# Reading the interface between a minibinder and a Brassicaceae helical protein

The target is a protein from the Brassicaceae, the cabbage family, that contains a bifunctional inhibitor/plant lipid transfer protein/seed storage helical domain. Its designed partner is a 91-residue minibinder.

Target sequence: MRKTEVLTVMILMVLVESGLVKKATAHPCGRTFLSALIELVPCTLSVVPFSTLSPNEPCCTAIKTLGQPCLCVIANGPSIPGVDHTLALQLPGKCSANFPPCN

Starting binder: SEEKFEKLKEIAEDLNILARMFIKKQRIKKGKAVPQGEELKKEVESIIEKKDFDAEKIKKKLKELKRLVEEFGGNDPFMLYNINDLLQALQ

Co-folded model of the target and the binder:
């Protein structure tokens, strides 16, 4: 590796460790929050208030595709209009996704 | 690049959804549209139709929508969170 390449890598490592990199890291959803919510549209009937419906296959596919880090961002994010938060938190379990709890 | 184009397209489409949500909430809550919101929605739709995905243009519209939500939308937390998320994606 050339001297300038080694120096560049070392500077980037220092900036990351010091917290001087201010830009948001890669979004845990790999996309915007709203775009991630749109992927969960198939889950809607399972999470409206008072719903007794089990999640359908497209919903469970979306849950598994988005993954636990993204779903935790959504769970810890703002209230979503028309969604029962308790029912929404039950979706990964109902889909057998085996996700650990969000921290 | 094509990756940047697709990212800007995604942000513009999300902005359009948020603008539509703002207008719908104002019509339900106040019984009429906010004229500045209708004009903003038309401008965003034009960006999408012309595929004119410019970061500064989209950023300007996001800031305008943010001001409208703050002035007319009761500082709706879901709207502001998503507007700020899109502004962050443009950085």
């Amino acid at each position: 590796m050339r001297k300038t390449e080694v120096l560049t890598v070392m500077i980037l490592m220092v900036l990351v460790e010091s917290g001087l990199v201010k830009k948001a890291t890669a979004h845990p959803c790999g996309r915007t929050f709203l775009s991630a919510l749109i992927e969960l549209v198939p889950c809607t009937l399972s999470v409206v208030p008072f719903s007794t419906l089990s999640p359908n296959e497209p919903c469970c596919t979306a849950i598994k595709t988005l993954g636990q880090p993204c779903l935790c961002v959504i769970a810890n994010g703002p209230s979503i209009p028309g969604v029962d938060h308790t029912l929404a938190l039950q979706l990964p379990g109902k889909c057998s996704a085996n996700f650990p709890p969000c921290n | 690049s094509e990756e940047k184009f697709e990212k800007l397209k995604e942000i513009a489409e999300d902005l359009n959804i948020l603008a539509r949500m703002f207008i719908k909430k104002q019509r339900i809550k106040k019984g009429k549209a906010v004229p500045q919101g209708e004009e903003l929605k038309k401008e965003v739709e034009s960006i999408i139709e012309k595929k004119d995905f410019d970061a500064e243009k989209i950023k300007k519209k996001l800031k305008e929508l943010k001001r409208l939500v703050e002035e007319f939308g009761g500082n709706d937390p879901f709207m502001l969170y998503n507007i700020n998320d899109l502004l962050q994606a443009l950085q």

The site on the target is partly helix and partly loop. A loop carrying His27, Arg31 and Thr32 leads into a helix with Phe33, Leu34, Ser35, Leu37 and Ile38. Nearby lie the helical Val73 and a loop running through Pro78, Ser79, Ile80 and Pro81.

The binder meets this surface with helices 1 and 4. On helix 1, Glu10 and Asp14 make hydrogen bonds, while Ile17 and Leu18 rest against the target's Leu34. Helix 4 contributes Phe78, Tyr81, Asp85 and Leu86.

All structures and binding outcomes here come from computation, with nothing measured in the lab. Each mutant carries one binder substitution and is compared with the baseline, the best design up to that point, which at first is the starting binder.

## Helix 4 and the target's hydrophobic surface

N82L makes predicted binding much weaker. The binder's Asn82 only grazes the target's Phe33 and Leu34, so leucine might look like a natural partner for these greasy neighbors. Yet the mutant has no reliable bound pose. The spot may need the small polar amide, or may lack room for leucine's methyl groups.

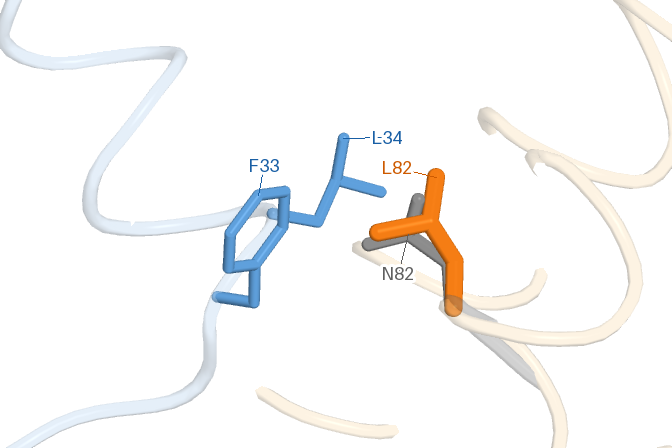
N82L laid onto the baseline pose beside target Phe33 and Leu34, with the old side chain in gray, the new one in orange and target residues in blue. In every panel, a dashed line is a polar contact in that particular model; the text follows the consensus of the predictions, so the two can differ.

With P77D, the modelled interaction is essentially unchanged. The binder's Pro77 brushes the target's Pro78, and aspartate does the same. A small charged residue seems acceptable at this edge of the interface, but it gains nothing and is not kept.

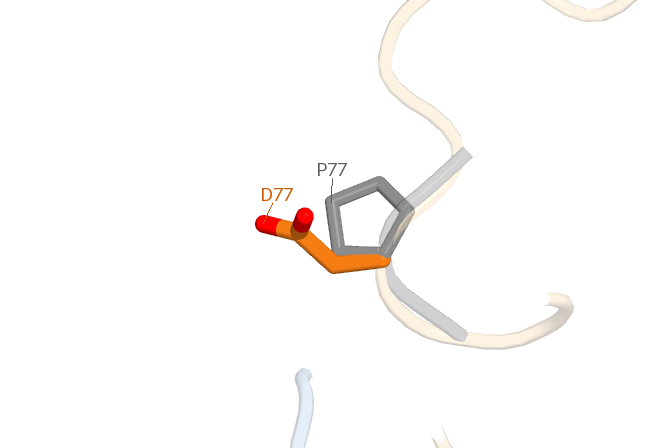
P77D, with no target residue close enough to be drawn.

Predicted binding is far weaker for N82Y. Asparagine's light contact with the target's Phe33 and Leu34 gives way to a complex that cannot be modelled with confidence. Tyrosine retains a polar group but mounts it on a large ring, which may crowd the space between the proteins.

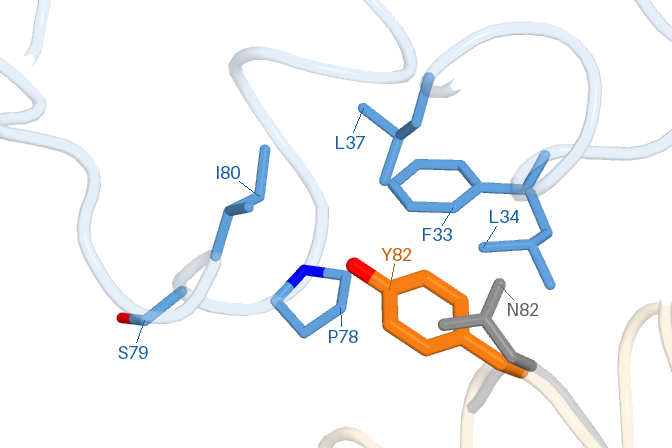
N82Y laid onto the baseline pose, with target Phe33, Leu34, Leu37 and Pro78 to Ile80.

F78T also weakens the modelled interaction sharply. The binder's Phe78 sits against a hydrophobic patch formed by the target's Leu37, Ile80 and Pro81, and with threonine no dependable pose emerges. This short, partly polar side chain probably cannot reach far enough to cover the patch.

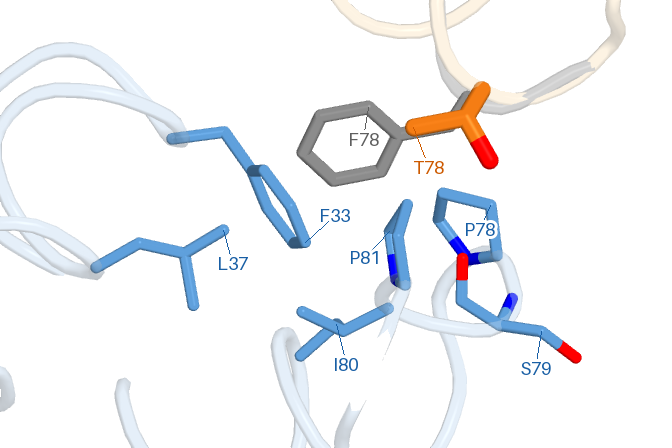
F78T laid onto the baseline pose, with target Phe33, Leu37 and Pro78 to Pro81.

At binder position 86, L86F gives much weaker predicted binding. Leucine lies against the target's Thr32, whereas the phenylalanine mutant has no convincing bound arrangement. Both residues are hydrophobic, so shape is the likelier problem: a broad, rigid ring may not fit where leucine does.

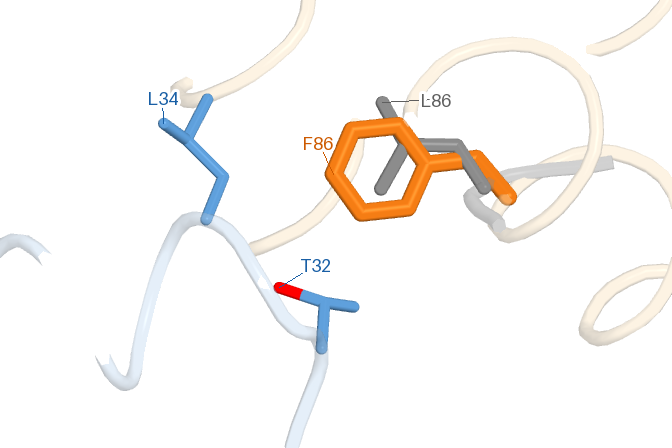
L86F laid onto the baseline pose beside target Thr32 and Leu34.

The modelled interaction gets weaker with Y81W. The binder's Tyr81 packs against the target's Phe33 and Pro78. Tryptophan keeps those partners and also reaches the target's Gly77, so the contacts alone do not explain the loss. The larger ring may sit less comfortably, or tyrosine's hydroxyl may be missed.

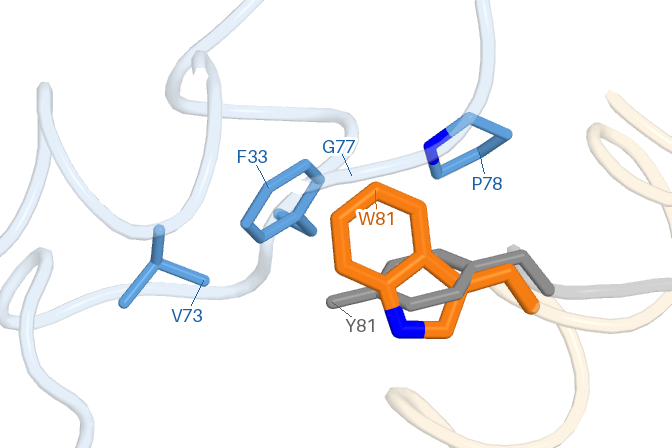
Y81W with target Phe33, Val73, Gly77 and Pro78.

## The polar side of the interface

E10D leaves predicted binding much weaker. On helix 1, Glu10 lies against the target's Ser35 and hydrogen-bonds to it. Aspartate has the same charge on a side chain one carbon shorter, and it gives up Ser35 for a salt bridge with the target's Arg31. The result suggests that reaching the serine matters more here than pairing opposite charges.

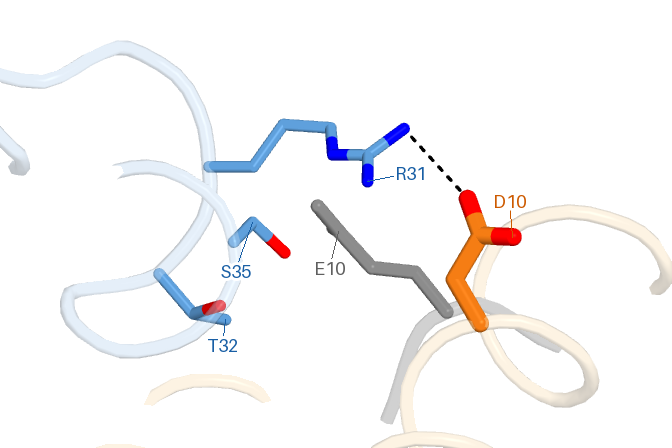
E10D with target Arg31, Thr32 and Ser35.

Q88E makes no real difference to predicted binding. Neither glutamine nor glutamate at this helix 4 position holds a lasting contact with the target, so the added negative charge has no obvious partner. The baseline keeps Gln88.

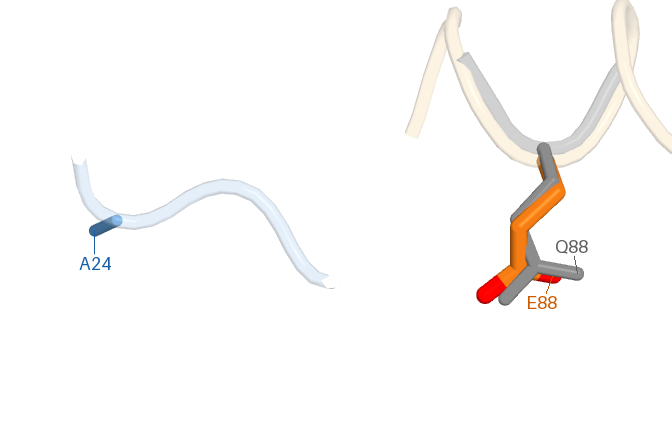
Q88E with target Ala24.

For D85Y, the modelled interaction becomes far weaker. The binder's Asp85 hydrogen-bonds to the target's His27 and to the backbone of Phe33, and the tyrosine mutant finds no trustworthy pose. A compact carboxylate is well suited to accepting hydrogen bonds from closely spaced donors. Tyrosine presumably loses that geometry while adding considerable bulk.

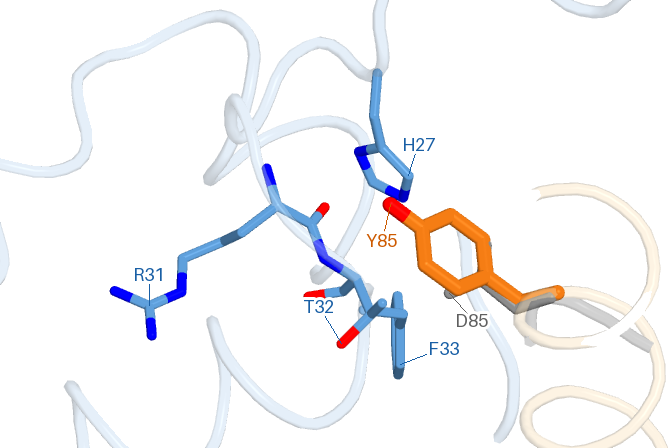
D85Y laid onto the baseline pose, with target His27, Arg31, Thr32 and Phe33.

## Helix 4 opposite Phe33 and the proline-rich loop

Predicted binding falls steeply with N82W. Where the binder's asparagine just skims the target's Phe33 and Leu34, tryptophan leaves the placement of the whole binder uncertain. Together with leucine and tyrosine, it suggests that a lightly touching residue need not have spare room around it.

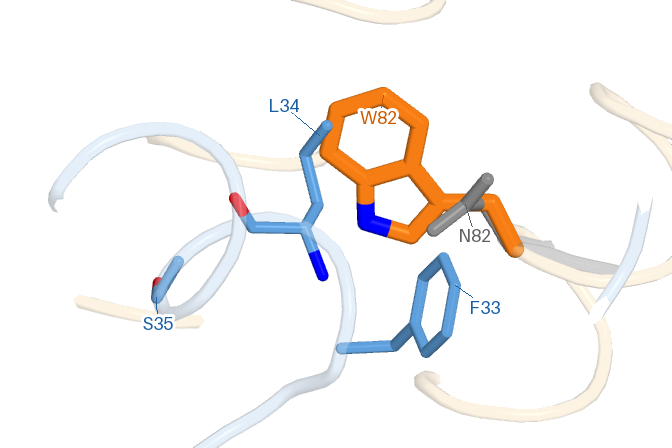
N82W laid onto the baseline pose, with target Phe33, Leu34 and Ser35.

P77I makes the modelled interaction much weaker. Proline has only a glancing contact with the target's Pro78, which hardly explains why the isoleucine mutant lacks a reliable pose. The cause could lie within the binder. Proline and aspartate, which was tolerated here, both suit the beginning of a helix, while isoleucine is less at home there.

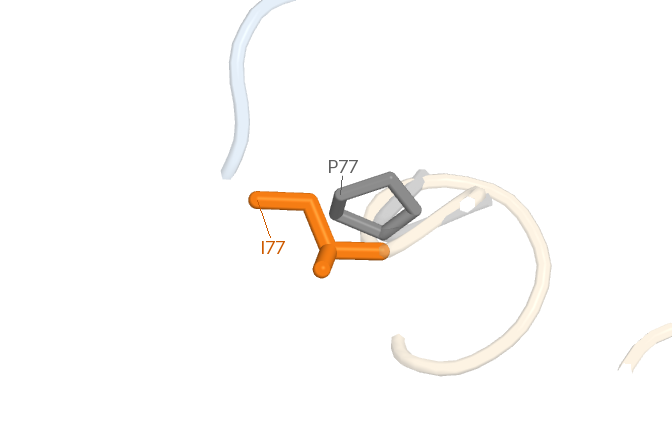
P77I laid onto the baseline pose, with no target residue near enough to be drawn.

With F78M, predicted binding is far weaker. Methionine keeps phenylalanine's contacts with the target's Leu37 and Ile80, loses Pro81, and picks up Phe33 and Pro78. Elsewhere, the binder's Asn82 now packs against the target's Leu34 and hydrogen-bonds to its backbone, while the binder's Glu10 loses its hydrogen bond to Ser35. The flexible methionine may let the interface settle differently, gaining contacts on helix 4 at a cost to helix 1.

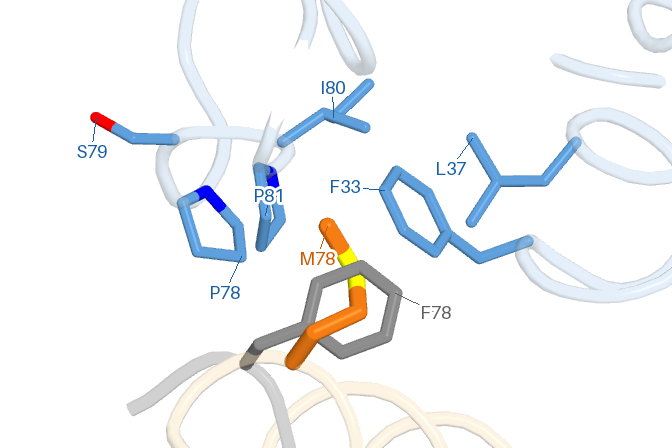
F78M with target Phe33, Leu37 and Pro78 to Pro81.

Y81L greatly weakens the modelled interaction. The binder's tyrosine ring lies against the target's Phe33 and Pro78, and with leucine there is no well-defined complex. Aromatic rings pair well with both phenylalanine and proline, and a shorter aliphatic side chain probably cannot offer the same flat surface.

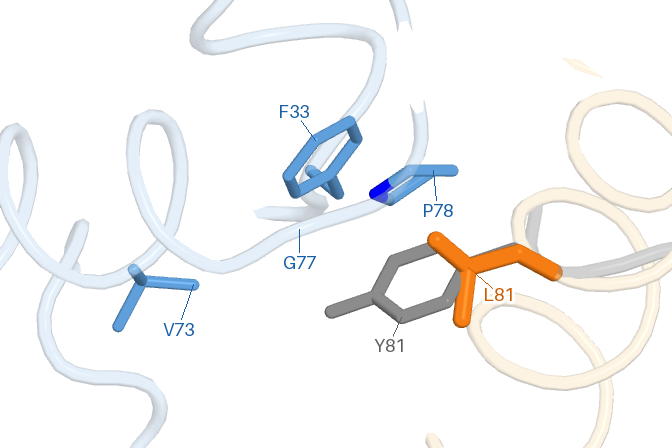
Y81L laid onto the baseline pose, with target Phe33, Val73, Gly77 and Pro78.

Y81I likewise gives much weaker predicted binding, with no credible pose to replace tyrosine's packing on the target's Phe33 and Pro78. Changing the branching of the aliphatic chain does not help. Tryptophan cost less than either leucine or isoleucine, which points to a preference for an aromatic ring, with tyrosine the best fit among those tried.

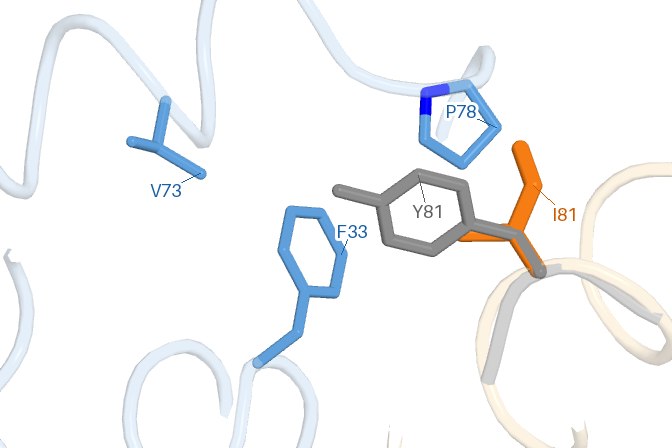
Y81I laid onto the baseline pose, with target Phe33, Val73 and Pro78.

## Around the target's Thr32, Leu34 and Ser35

D14N makes predicted binding stronger. On helix 1, the binder's Asp14 hydrogen-bonds to the target's Thr32 and Ser35 and rests against Leu34, and asparagine keeps all these contacts. Since the partners are the same, the gain may come from removing the charge. A neutral amide is less costly to bury beside a leucine, and it can donate hydrogen bonds as well as accept them. This mutant becomes the baseline.

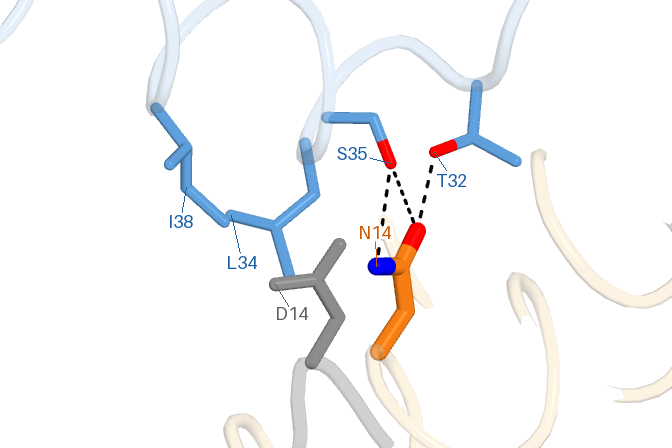
D14N with target Thr32, Leu34, Ser35 and Ile38.

Against this new baseline, N82H makes the modelled interaction much weaker. The binder's Asn82 still touches the target's Phe33 and Leu34 only lightly, and histidine yields no dependable pose. Histidine can hydrogen-bond much as asparagine does, so polarity alone seems insufficient. The position appears to need asparagine's small size and particular shape.

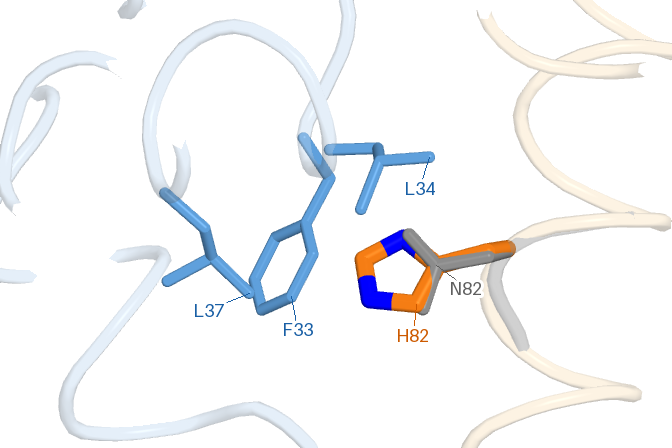
N82H laid onto the baseline pose, with target Phe33, Leu34 and Leu37.

## Along helix 1

Predicted binding stays about level with E3P. Neither glutamate nor proline at binder position 3 makes a persistent contact with the target. Proline disrupts the middle of a helix but is often tolerated in the first turn, which may explain the lack of effect. The substitution is not carried forward.

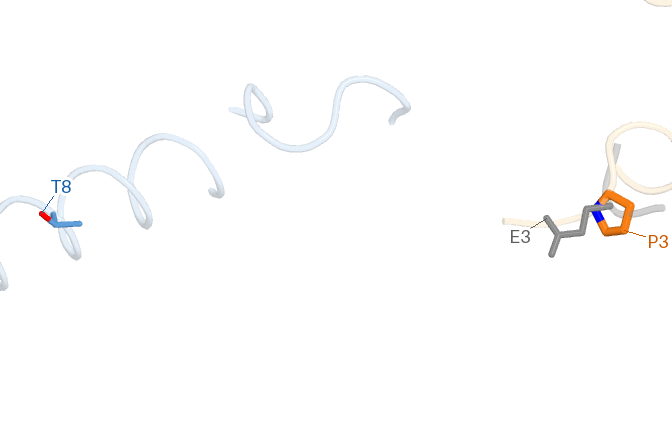
E3P with target Thr8.

E10S leads to far weaker predicted binding. In the baseline containing Asn14, the binder's Glu10 hydrogen-bonds to the backbone of the target's Thr32, as well as bonding to and packing against Ser35. Serine holds no steady contact with the target, and the binder shifts position. As with aspartate, the shorter side chain seems unable to span the gap.

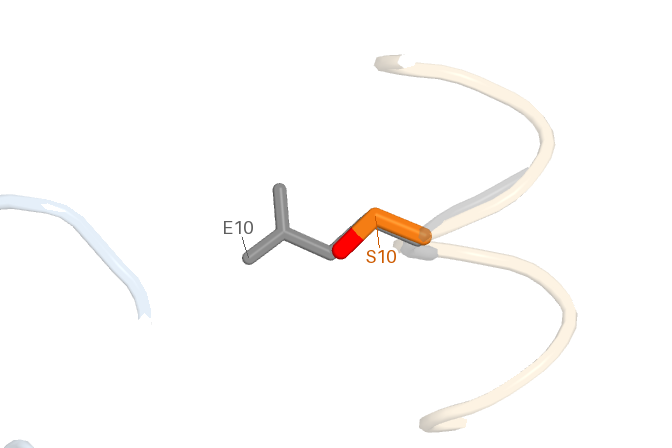
E10S with the old binder laid onto the new pose, and no target residue close enough to be drawn.

## The patch around the target's Ile80

The modelled interaction gets stronger with F78L. The binder's phenylalanine touches the target's Leu37, Ile80 and Pro81, whereas leucine packs against Ile80 alone, so the gain does not come from wider contact at this position. Leucine is longer and more hydrophobic than threonine, less flexible than methionine and smaller than phenylalanine, a combination that may let helix 4 seat more comfortably. The substitution is kept alongside D14N.

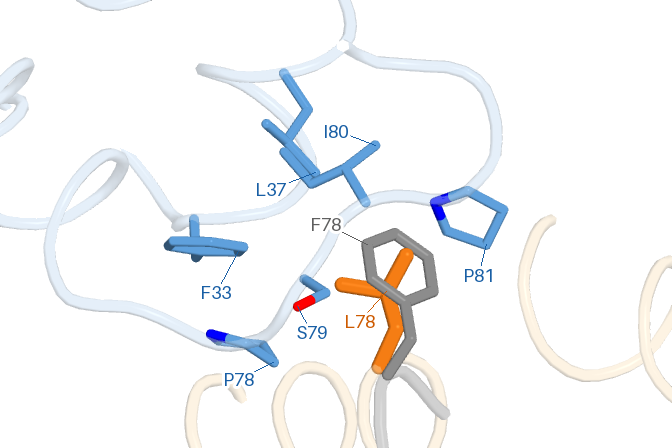
F78L with target Phe33, Leu37 and Pro78 to Pro81.

## What this target wants from a binder

The best design overall is D14N/F78L. Its predicted binding is much stronger than that of the starting binder, and its interface is modelled with confidence.

Final binder: SEEKFEKLKEIAENLNILARMFIKKQRIKKGKAVPQGEELKKEVESIIEKKDFDAEKIKKKLKELKRLVEEFGGNDPLMLYNINDLLQALQ

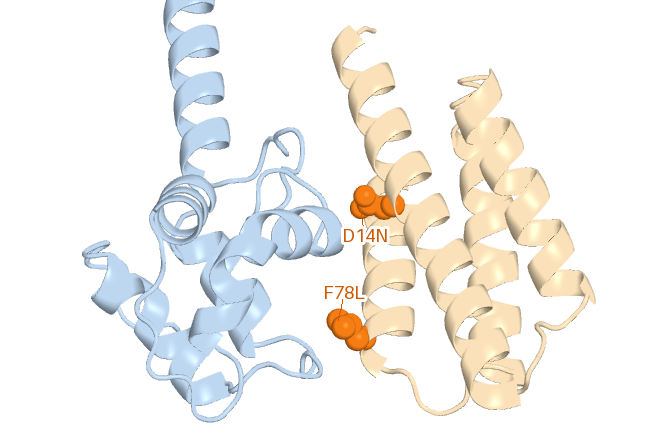
The whole final complex, with the target in pale blue, the binder in pale orange and the side chains of Asn14 and Leu78 as orange spheres.

On helix 1, the predictions favor polar side chains with the right reach and charge. Position 10 needs the length of glutamate, which in the final design lies along the target's Arg31 and Thr32 and hydrogen-bonds to Ser35 and the Thr32 backbone. At position 14, neutral asparagine is preferred to aspartate as a partner for Thr32 and Ser35. The binder's Ile17 and Leu18 add hydrophobic cover for the target's Leu34, though neither was varied.

On helix 4, the predictions favor leucine at 78 against the target's Ile80, and a tyrosine ring at 81 against Phe33 and Pro78. Position 82 is best left as a small asparagine, which packs against Leu34 in the final design. Asp85 supplies compact hydrogen bonding to the target's His27 and the Phe33 backbone, and Leu86 covers Thr32. Binder positions 3 and 88 tolerate the changes tried, as does 77 with aspartate.

The changes to avoid, according to the predictions, are shortening Glu10, removing or enlarging the ring at 81, and adding bulk at 82, 85 or 86. Isoleucine at 77 and threonine or methionine at 78 are also disfavored. At this site, modelled binding seems to depend more on how well each side chain fits than on how many target residues it touches.